The methionine that begins the target chain offered a binder both a greasy side chain and backbone groups for hydrogen bonding. That target was 2-dehydropantoate 2-reductase from Weissella viridescens, or possibly one domain of it, and the design was a 90-residue minibinder that met it with its first and third helices.

Target: MINSAFSGLSAATNSTFGAVADNQVGVLAALNIINEGLEAGKADNVTFDKMGSIDLNDFKKPADGFTDDQIALVRRMMAASKDLKASMLQDLEKGRKTEVHDINGVIVKAGEEHDIKTPFNDFVVSTVSKAEETGKLPVFDESIATLKDMLK

Starting binder: MSSKLRKAFWFNQQFYDFLFFEVPDLTEEEVEEALEDLEKEIKKRLEELSDDDDDDDDDDDEDYEYLRRQAKRYFDFMKKEIKNYLKRLQ

Structure prediction before any mutation:
């Protein structure tokens, strides 16, 4: 769940985890991707129990928006692997098909079946799929500008 | 599409998060055990999907083969990501 958001954004922004973590729009996009997955999974009648120290319910979007603690948590988790390019981005760099439809695309399909909007997962799927089809990598600043407009 | 397969997907996403974000605190041996446990759990869930062929949907056989391929793809992706992560710890 969390790693699929980081992997999807790394590919969709053509950047390392550290570069995403240094940009608040990127961190908020990651939180929205995670929250969309939580809502879709709960609609599939899944209870996300705590697993080890990881409680996915900590990433649920509050009514007043994501808290500073949630933003700091995601930023810290991404920064722990700051130089990592997701395998999905490495596949794009090599002109290969990625797992985006099998990961973020499953979240999108689950949302569609339950009338749950998944705009941030939609962005990841469409952006990575376009890169697969055209052979052109996403541009970080263009991806961030699009994500910034989606946050309004 | 069967919500049973998506339940396997959600479990795999949750378990991958556990391995990726908890692994820095585990020994290499503990990581290998966790990977074996993950593989067994995925195999068990694939078998449970096969055994639940009594669903009412006329497309169950096509859904099962699609679901089995997707579950295998998720497992292969997760193994690849964990192996890359383990290389970085060395």
């Amino acid at each position: 769940m969390i790693n699929s958001a980081f992997s999807g954004l790394s590919a969709a922004t053509n950047s390392t985890f550290g570069a995403v973590a240094d940009n608040q729009v990127g961190v908020l996009a990651a939180l929205n991707i995670i929250n969309e997955g939580l809502e879709a999974g709960k609609a599939d009648n899944v209870t996300f129990d705590k697993m080890g120290s990881i409680d996915l319910n900590d990433f649920k979007k509050p009514a007043d928006g994501f808290t500073d603690d949630q933003i700091a948590l995601v930023r810290r988790m991404m920064a722990a692997s700051k130089d990592l390019k997701a395998s999905m981005l490495q596949d794009l760099e090599k002109g290969r098909k990625t797992e985006v439809h099998d990961i973020n695309g499953v979240i999108v399909k689950a949302g569609e079946e339950h009338d749950i909007k998944t705009p941030f997962n939609d962005f990841v799927v469409s952006t990575v799929s376009k890169a697969e089809e055209t052979g052109k990598l996403p541009v970080f600043d263009e991806s961030i500008a699009t994500l910034k407009d989606m946050l309004k | 599409m069967s919500s049973k397969l998506r339940k396997a997907f959600w479990f795999n996403q949750q378990f991958y998060d556990f391995l990726f974000f908890e692994v820095p605190d585990l020994t290499e041996e503990e990581v290998e055990e966790a990977l074996e446990d993950l593989e067994k759990e995925i195999k068990k869930r694939l078998e449970e999907l096969s055994d639940d062929d009594d669903d009412d949907d006329d497309d169950d056989d096509e859904d099962y083969e699609y679901l089995r391929r997707q579950a295998k793809r998720y497992f292969d992706f997760m193994k690849k990501e964990i192996k890359n992560y383990l290389k970085r710890l060395q």

All structures and binding changes were computed, not measured, and reflect a model's assessment of each interface. Every variant made two swaps in the binder and was compared with the working design, the best one so far.

The first variant combined Gln14→Ala with Phe21→Val. Gln14 had hydrogen-bonded to the backbone of target Asp49, and Phe21 had rested against target Ile2, Phe6, Ile54 and Met77. Under these swaps, predicted affinity went down. The model could not place the binder with confidence, perhaps because both shorter side chains left gaps.

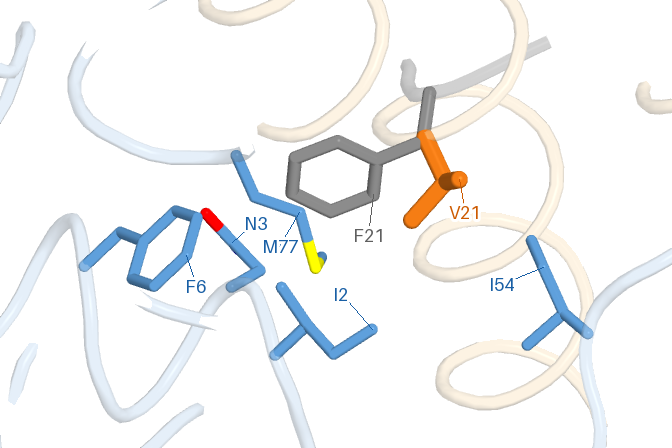
Phe21→Val near target Ile2, Phe6, Ile54 and Met77, with the old side chain gray, the new one orange and target residues blue. Only one of the repeated predictions is pictured each time, with dashes for its possible hydrogen bonds; only those that persist from model to model count as bonds in the text.

Trp10→Lys came with Phe77→Tyr. Trp10 had lain among target Met1, Gly37, Ala40, Gly41, Val46, Phe48 and Ile107 and hydrogen-bonded to Asp44, while binder Phe77 had touched target Glu99 and Ile103. In the prediction, the pair appeared to compromise binding severely. No reliable pose emerged. Glycines leave room for a broad ring, which lysine would probably fill poorly.

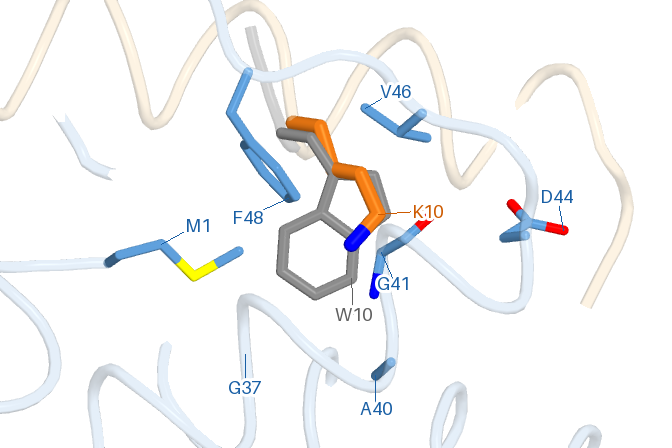
Trp10→Lys among target Met1, Gly37, Ala40, Gly41, Asp44, Val46 and Phe48.

Phe9→Val and Phe21→Ile changed the ring covering target Ile103, Val106 and Ile107 and the ring beside target Ile54 and Met77. Compared with the working design, this variant showed a loss of predicted affinity. Its placement was uncertain. Both replacements were hydrophobic, but may have lacked the reach of a ring.

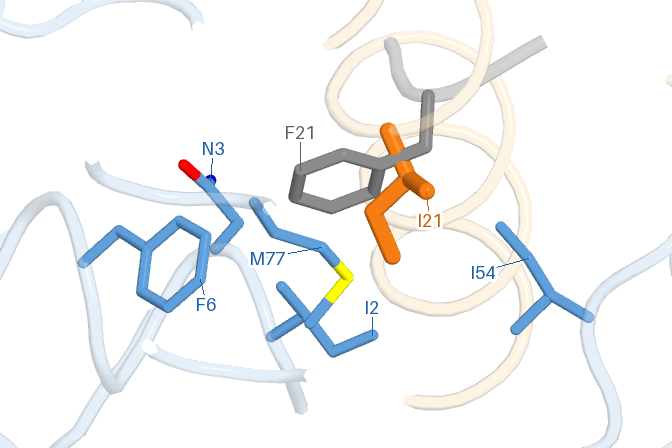
Phe21→Ile beside target Ile2, Phe6, Ile54 and Met77.

The binder was next altered by Arg6→Gln and Glu81→Met. Arg6 had formed salt bridges with target Asp44 and Glu113, and Glu81 had hydrogen-bonded to target Ser87. The modelled grip loosened greatly. No binding mode stood out, plausibly because glutamine lacks arginine's charge and methionine makes poor hydrogen bonds.

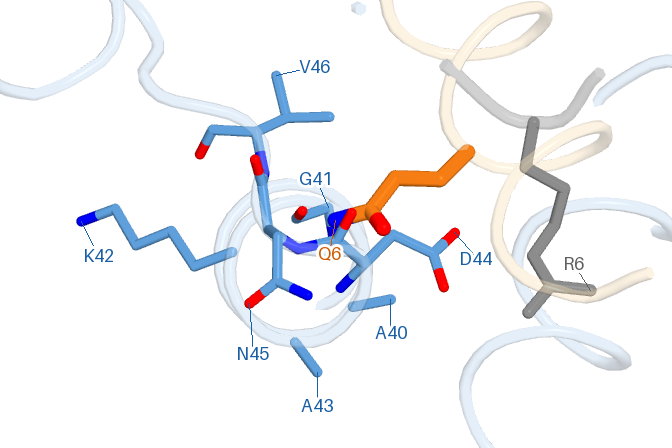
Arg6→Gln near target Ala40, Asp44 and Val46, with the variant laid onto the earlier design's pose.

Gln14→His and Glu81→Ser changed the partners of the target's Asp49 backbone and Ser87, respectively. It seemed that they left predicted affinity far lower. The complex was too uncertain to read contacts from. Both new residues were polar, but may not have reached the same partners.

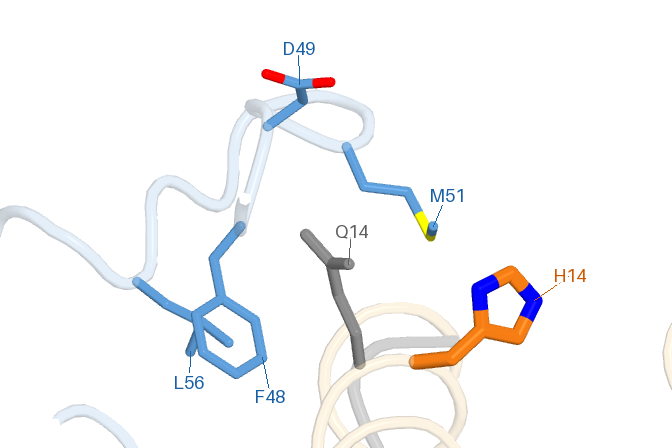
Gln14→His near target Phe48, Asp49, Met51 and Leu56, with the variant laid onto the earlier design's pose.

Trp10→Arg replaced the ring lying over target Gly37 and Gly41, and Phe20→Tyr added a hydroxyl to a ring touching target Phe17 and Leu84. Computed binding was much worse than the working design's. The model settled on no pose. Even with target Asp44 nearby, a positive charge was probably no substitute for tryptophan's nonpolar face.

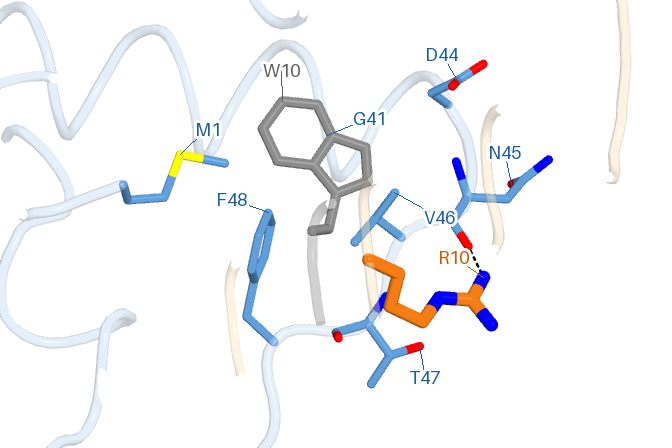
Trp10→Arg near target Met1, Gly41, Asp44, Val46 and Phe48.

Gln13→Phe was paired with Phe77→His. Gln13 had contacted target Met1, and binder Phe77 had lain against target Glu99 and Ile103. Under this pair, predicted affinity fell. With no trustworthy pose, crowding near Met1 and a more polar ring against Ile103 both remained possible causes.

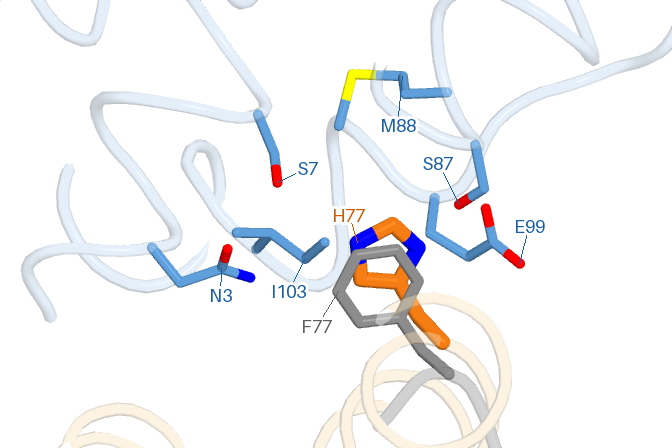
Phe77→His near target Ser87, Met88, Glu99 and Ile103.

Asp17→Phe and Arg73→Phe replaced two charges. Asp17 had hydrogen-bonded to the backbone of target Met1, Ile2 and Asn3, and Arg73 had formed a salt bridge with target Asp102. By the model's account, the swaps appeared to compromise binding. The docking was unresolved, but phenylalanine could supply neither polar interaction.

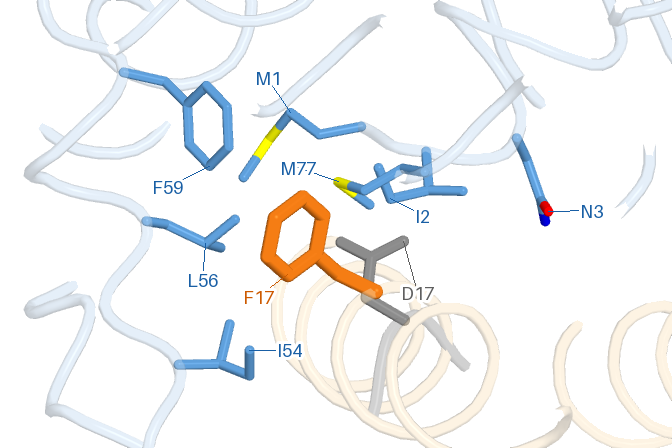
Asp17→Phe beside target Met1, Ile2, Asn3 and Ile54.

Lys7→Met changed a residue touching target Asn45 and Val46, while Asp17→Leu changed the one bonded to the target's first three residues. Against the working design, the variant lost predicted affinity. No dependable complex resulted. Leucine resembles aspartate in shape but would presumably leave those backbone groups without a partner.

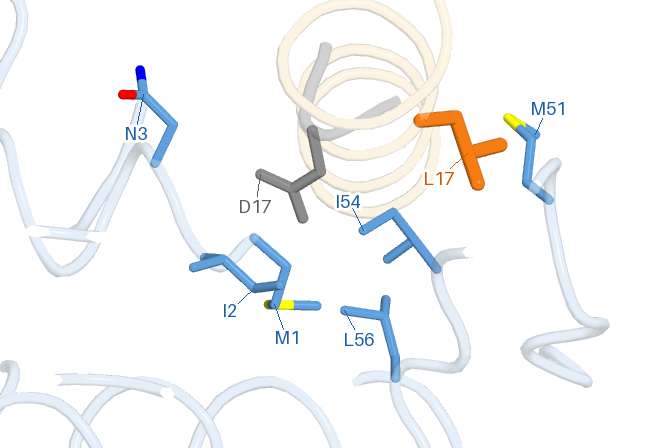
Asp17→Leu near target Met1, Ile2 and Asn3, with the variant laid onto the earlier design's pose.

The binder then received Asn12→Gln and Phe21→Tyr. Asn12 had made no steady target contact, whereas Phe21 had touched target Ile2, Phe6, Ile54 and Met77. The predicted grip tightened, and this became the working design. Gln12 stayed clear of the target, and Tyr21 kept only Ile54 and Met77. Binder Asp17 gained a hydrogen bond to target Asn3, while binder Glu22 lost one to target Ser53. A small repositioning may have helped, but neither swap could be credited alone.

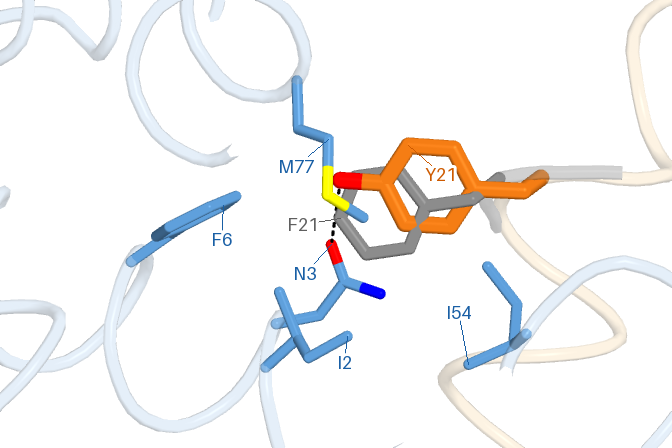
Phe21→Tyr beside target Ile2, Asn3, Phe6, Ile54 and Met77.

Phe77→Trp and Asn84→Trp followed. In the working design, binder Phe77 had touched target Met88, Glu99 and Ile103, and Asn84 had hydrogen-bonded to target Gln90 and the Lys85 backbone. Predicted affinity seemed to end up lower. Trp77 left Met88, reached target Ser7 and bonded to Ser87, while Trp84 merely leaned on Gln90. The lost bonds may have outweighed the new one.

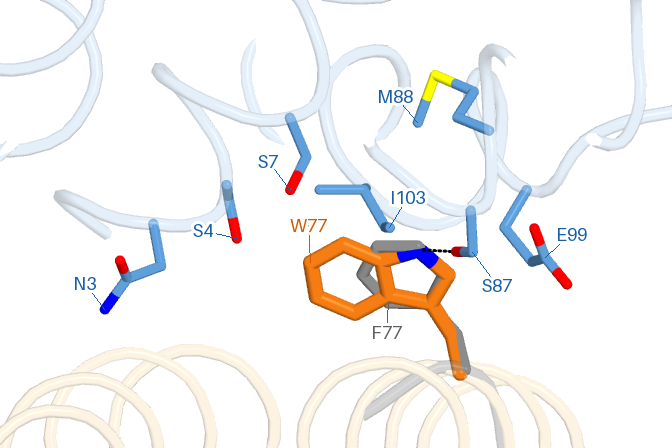
Phe77→Trp among target Ser7, Ser87, Met88, Glu99 and Ile103.

Lys7→Tyr was made alongside Trp10→Asn. Lys7 had only grazed target Asp44, while Trp10 had bonded to it and filled the surface around target Gly41. Modelled binding was far poorer than the working design's. The binder found no convincing position. Asparagine can donate a hydrogen bond, but probably left most of that surface uncovered.

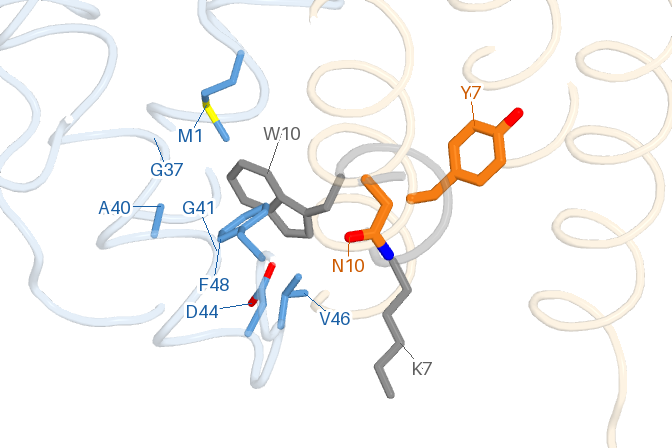
Trp10→Asn and Lys7→Tyr near target Met1, Gly41, Asp44 and Val46, with the variant laid onto the earlier design's pose.

Phe9→Glu came with Lys80→His. Phe9 had covered target Ile103, Val106 and Ile107, and Lys80 had formed salt bridges with target Asp91 and Glu99. Under these swaps, predicted affinity dropped steeply. The pose was indeterminate. A carboxylate would suit that greasy patch badly, and mostly neutral histidine would be a weak partner for the acids.

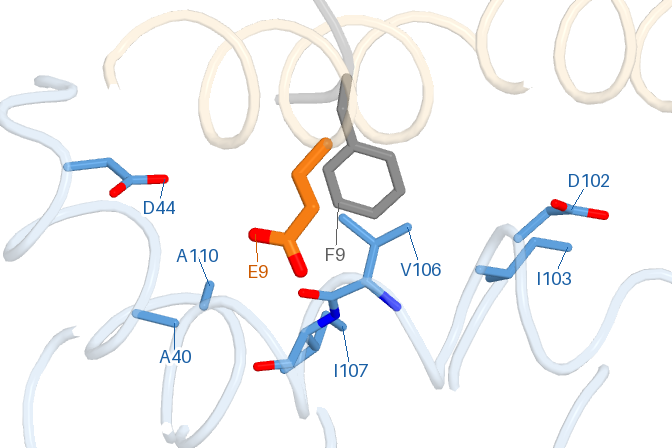
Phe9→Glu facing target Ile103, Val106 and Ile107, with the variant laid onto the earlier design's pose.

Gln13→Glu and Phe77→Val changed the residue bonded to target Met1 and Ser4 and the ring against target Met88, Glu99 and Ile103. In the computation, they appeared to weaken binding. Glu13 still bonded to both partners but no longer packed against Met1, Val77 touched only Glu99, and binder Lys80 lost its bridge to Glu99. Reduced nonpolar contact was a likely contributor.

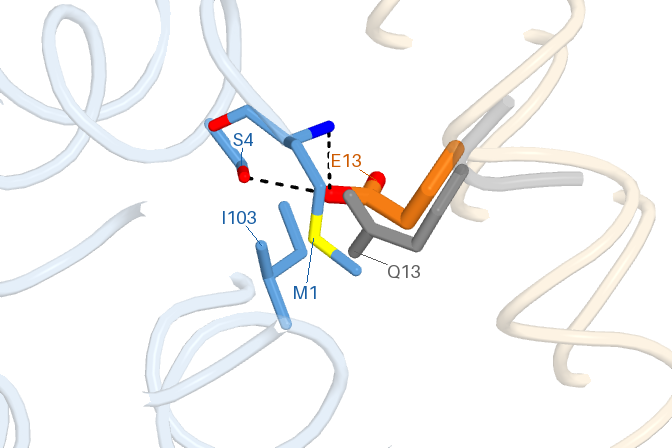
Gln13→Glu near target Met1, Ser4 and Ile103.

Arg6→Phe was combined with Tyr21→Met. Arg6 had paired with target Asp44 and Glu113, and Tyr21 had touched target Ile54 and Met77. Relative to the working design, predicted affinity declined. Met21 kept both neighbors, while binder Phe6 spread over target Asp44, Val106, Lys109, Ala110 and Glu113. That packing may not have repaid the lost salt bridges.

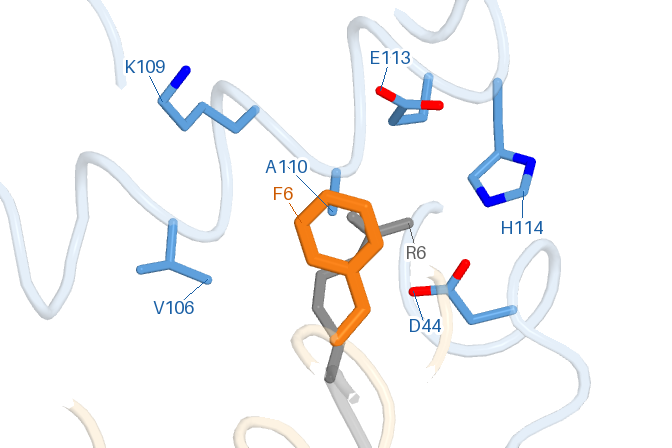
Arg6→Phe among target Asp44, Val106, Lys109, Ala110 and Glu113.

The binder was altered by Phe18→Met and Gln70→Tyr. Phe18 had rested on target Met51 and Gly52, and Gln70 had only brushed target His101, Asp102 and Val106. The predicted grip tightened greatly, and both swaps were carried forward. Met18 kept Met51, while Tyr70 lay against Asp102 and Val106 and hydrogen-bonded to the Asp102 backbone. Binder Arg6 lost its bridge to target Glu113. Tyrosine's reach, ring and hydroxyl offered a likely explanation, though Met18 may have contributed.

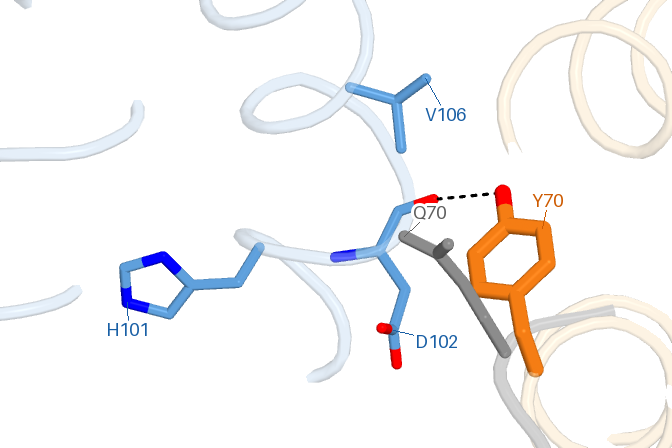
Gln70→Tyr beside target His101, Asp102 and Val106.

Gln13→Leu accompanied Asp37→Met. Gln13 had hydrogen-bonded to the backbone of target Met1, while Asp37, on the binder's second helix, had no steady target contact. Predicted affinity seemed to be left far lower. Leu13 still touched Met1, bonding only backbone to backbone, and Met37 made no lasting contact. Losing the side-chain amide may have mattered, but the contacts did not explain so large a drop.

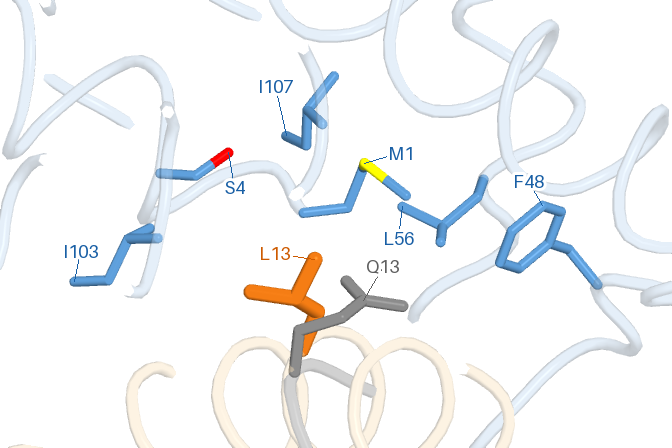
Gln13→Leu near target Met1, Ser4, Phe48 and Ile103.

Asp17→Ser was paired with Glu22→Phe. Asp17 had bonded to the backbone of target Met1, Ile2 and Asn3, while Glu22 had no steady partner. Computed binding was much worse than the working design's. Neither new residue held a target contact, suggesting that serine, short and uncharged, could not take over aspartate's network.

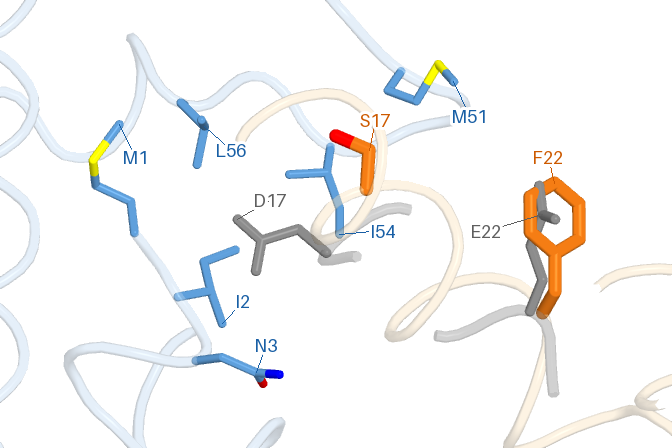
Asp17→Ser and Glu22→Phe, with target Met1, Ile2, Asn3, Met51 and Ile54.

The best design carried Asn12→Gln, Phe18→Met, Phe21→Tyr and Gln70→Tyr. It was predicted to bind far better than the start, with a confidently modelled interface.

Final binder: MSSKLRKAFWFQQQFYDMLFYEVPDLTEEEVEEALEDLEKEIKKRLEELSDDDDDDDDDDDEDYEYLRRYAKRYFDFMKKEIKNYLKRLQ

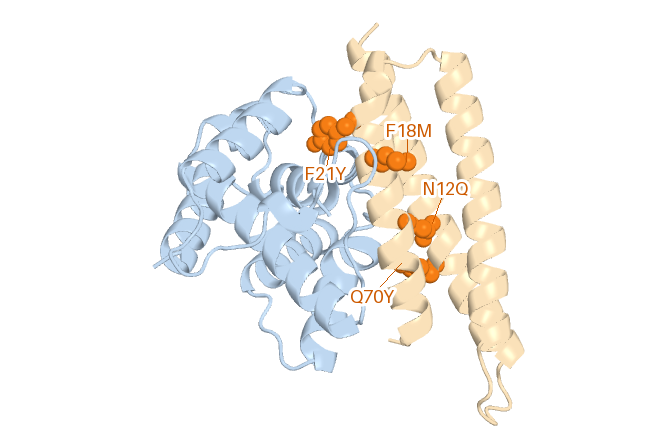
The whole final complex, with the target pale blue, the binder pale orange and side chains that differ from the start as orange spheres.

Because swaps came in pairs, each preference was an inference. On the binder's first helix, the predictions favored tryptophan at 10 over the target's Gly37 and Gly41, and phenylalanine at 9 against its Ile103, Val106 and Ile107. They favored Asp17 and Gln13 for bonding to the start of the target chain, Arg6 opposite target Asp44, and a ring at 21, best seen with tyrosine, against target Ile54 and Met77. Methionine at 18 was compatible with target Met51.

On the third helix, the predictions favored tyrosine at 70 against target Asp102 and Val106, phenylalanine at 77 on target Ile103, and positive Arg73 and Lys80 facing the target's acids. Polar Glu81 and Asn84 supplied hydrogen bonds to target Ser87 and Gln90. They disfavored smaller or charged replacements for the rings at binder positions 9, 10, 21 and 77, and side chains that gave up the salt bridges or the hydrogen bonds around target Met1.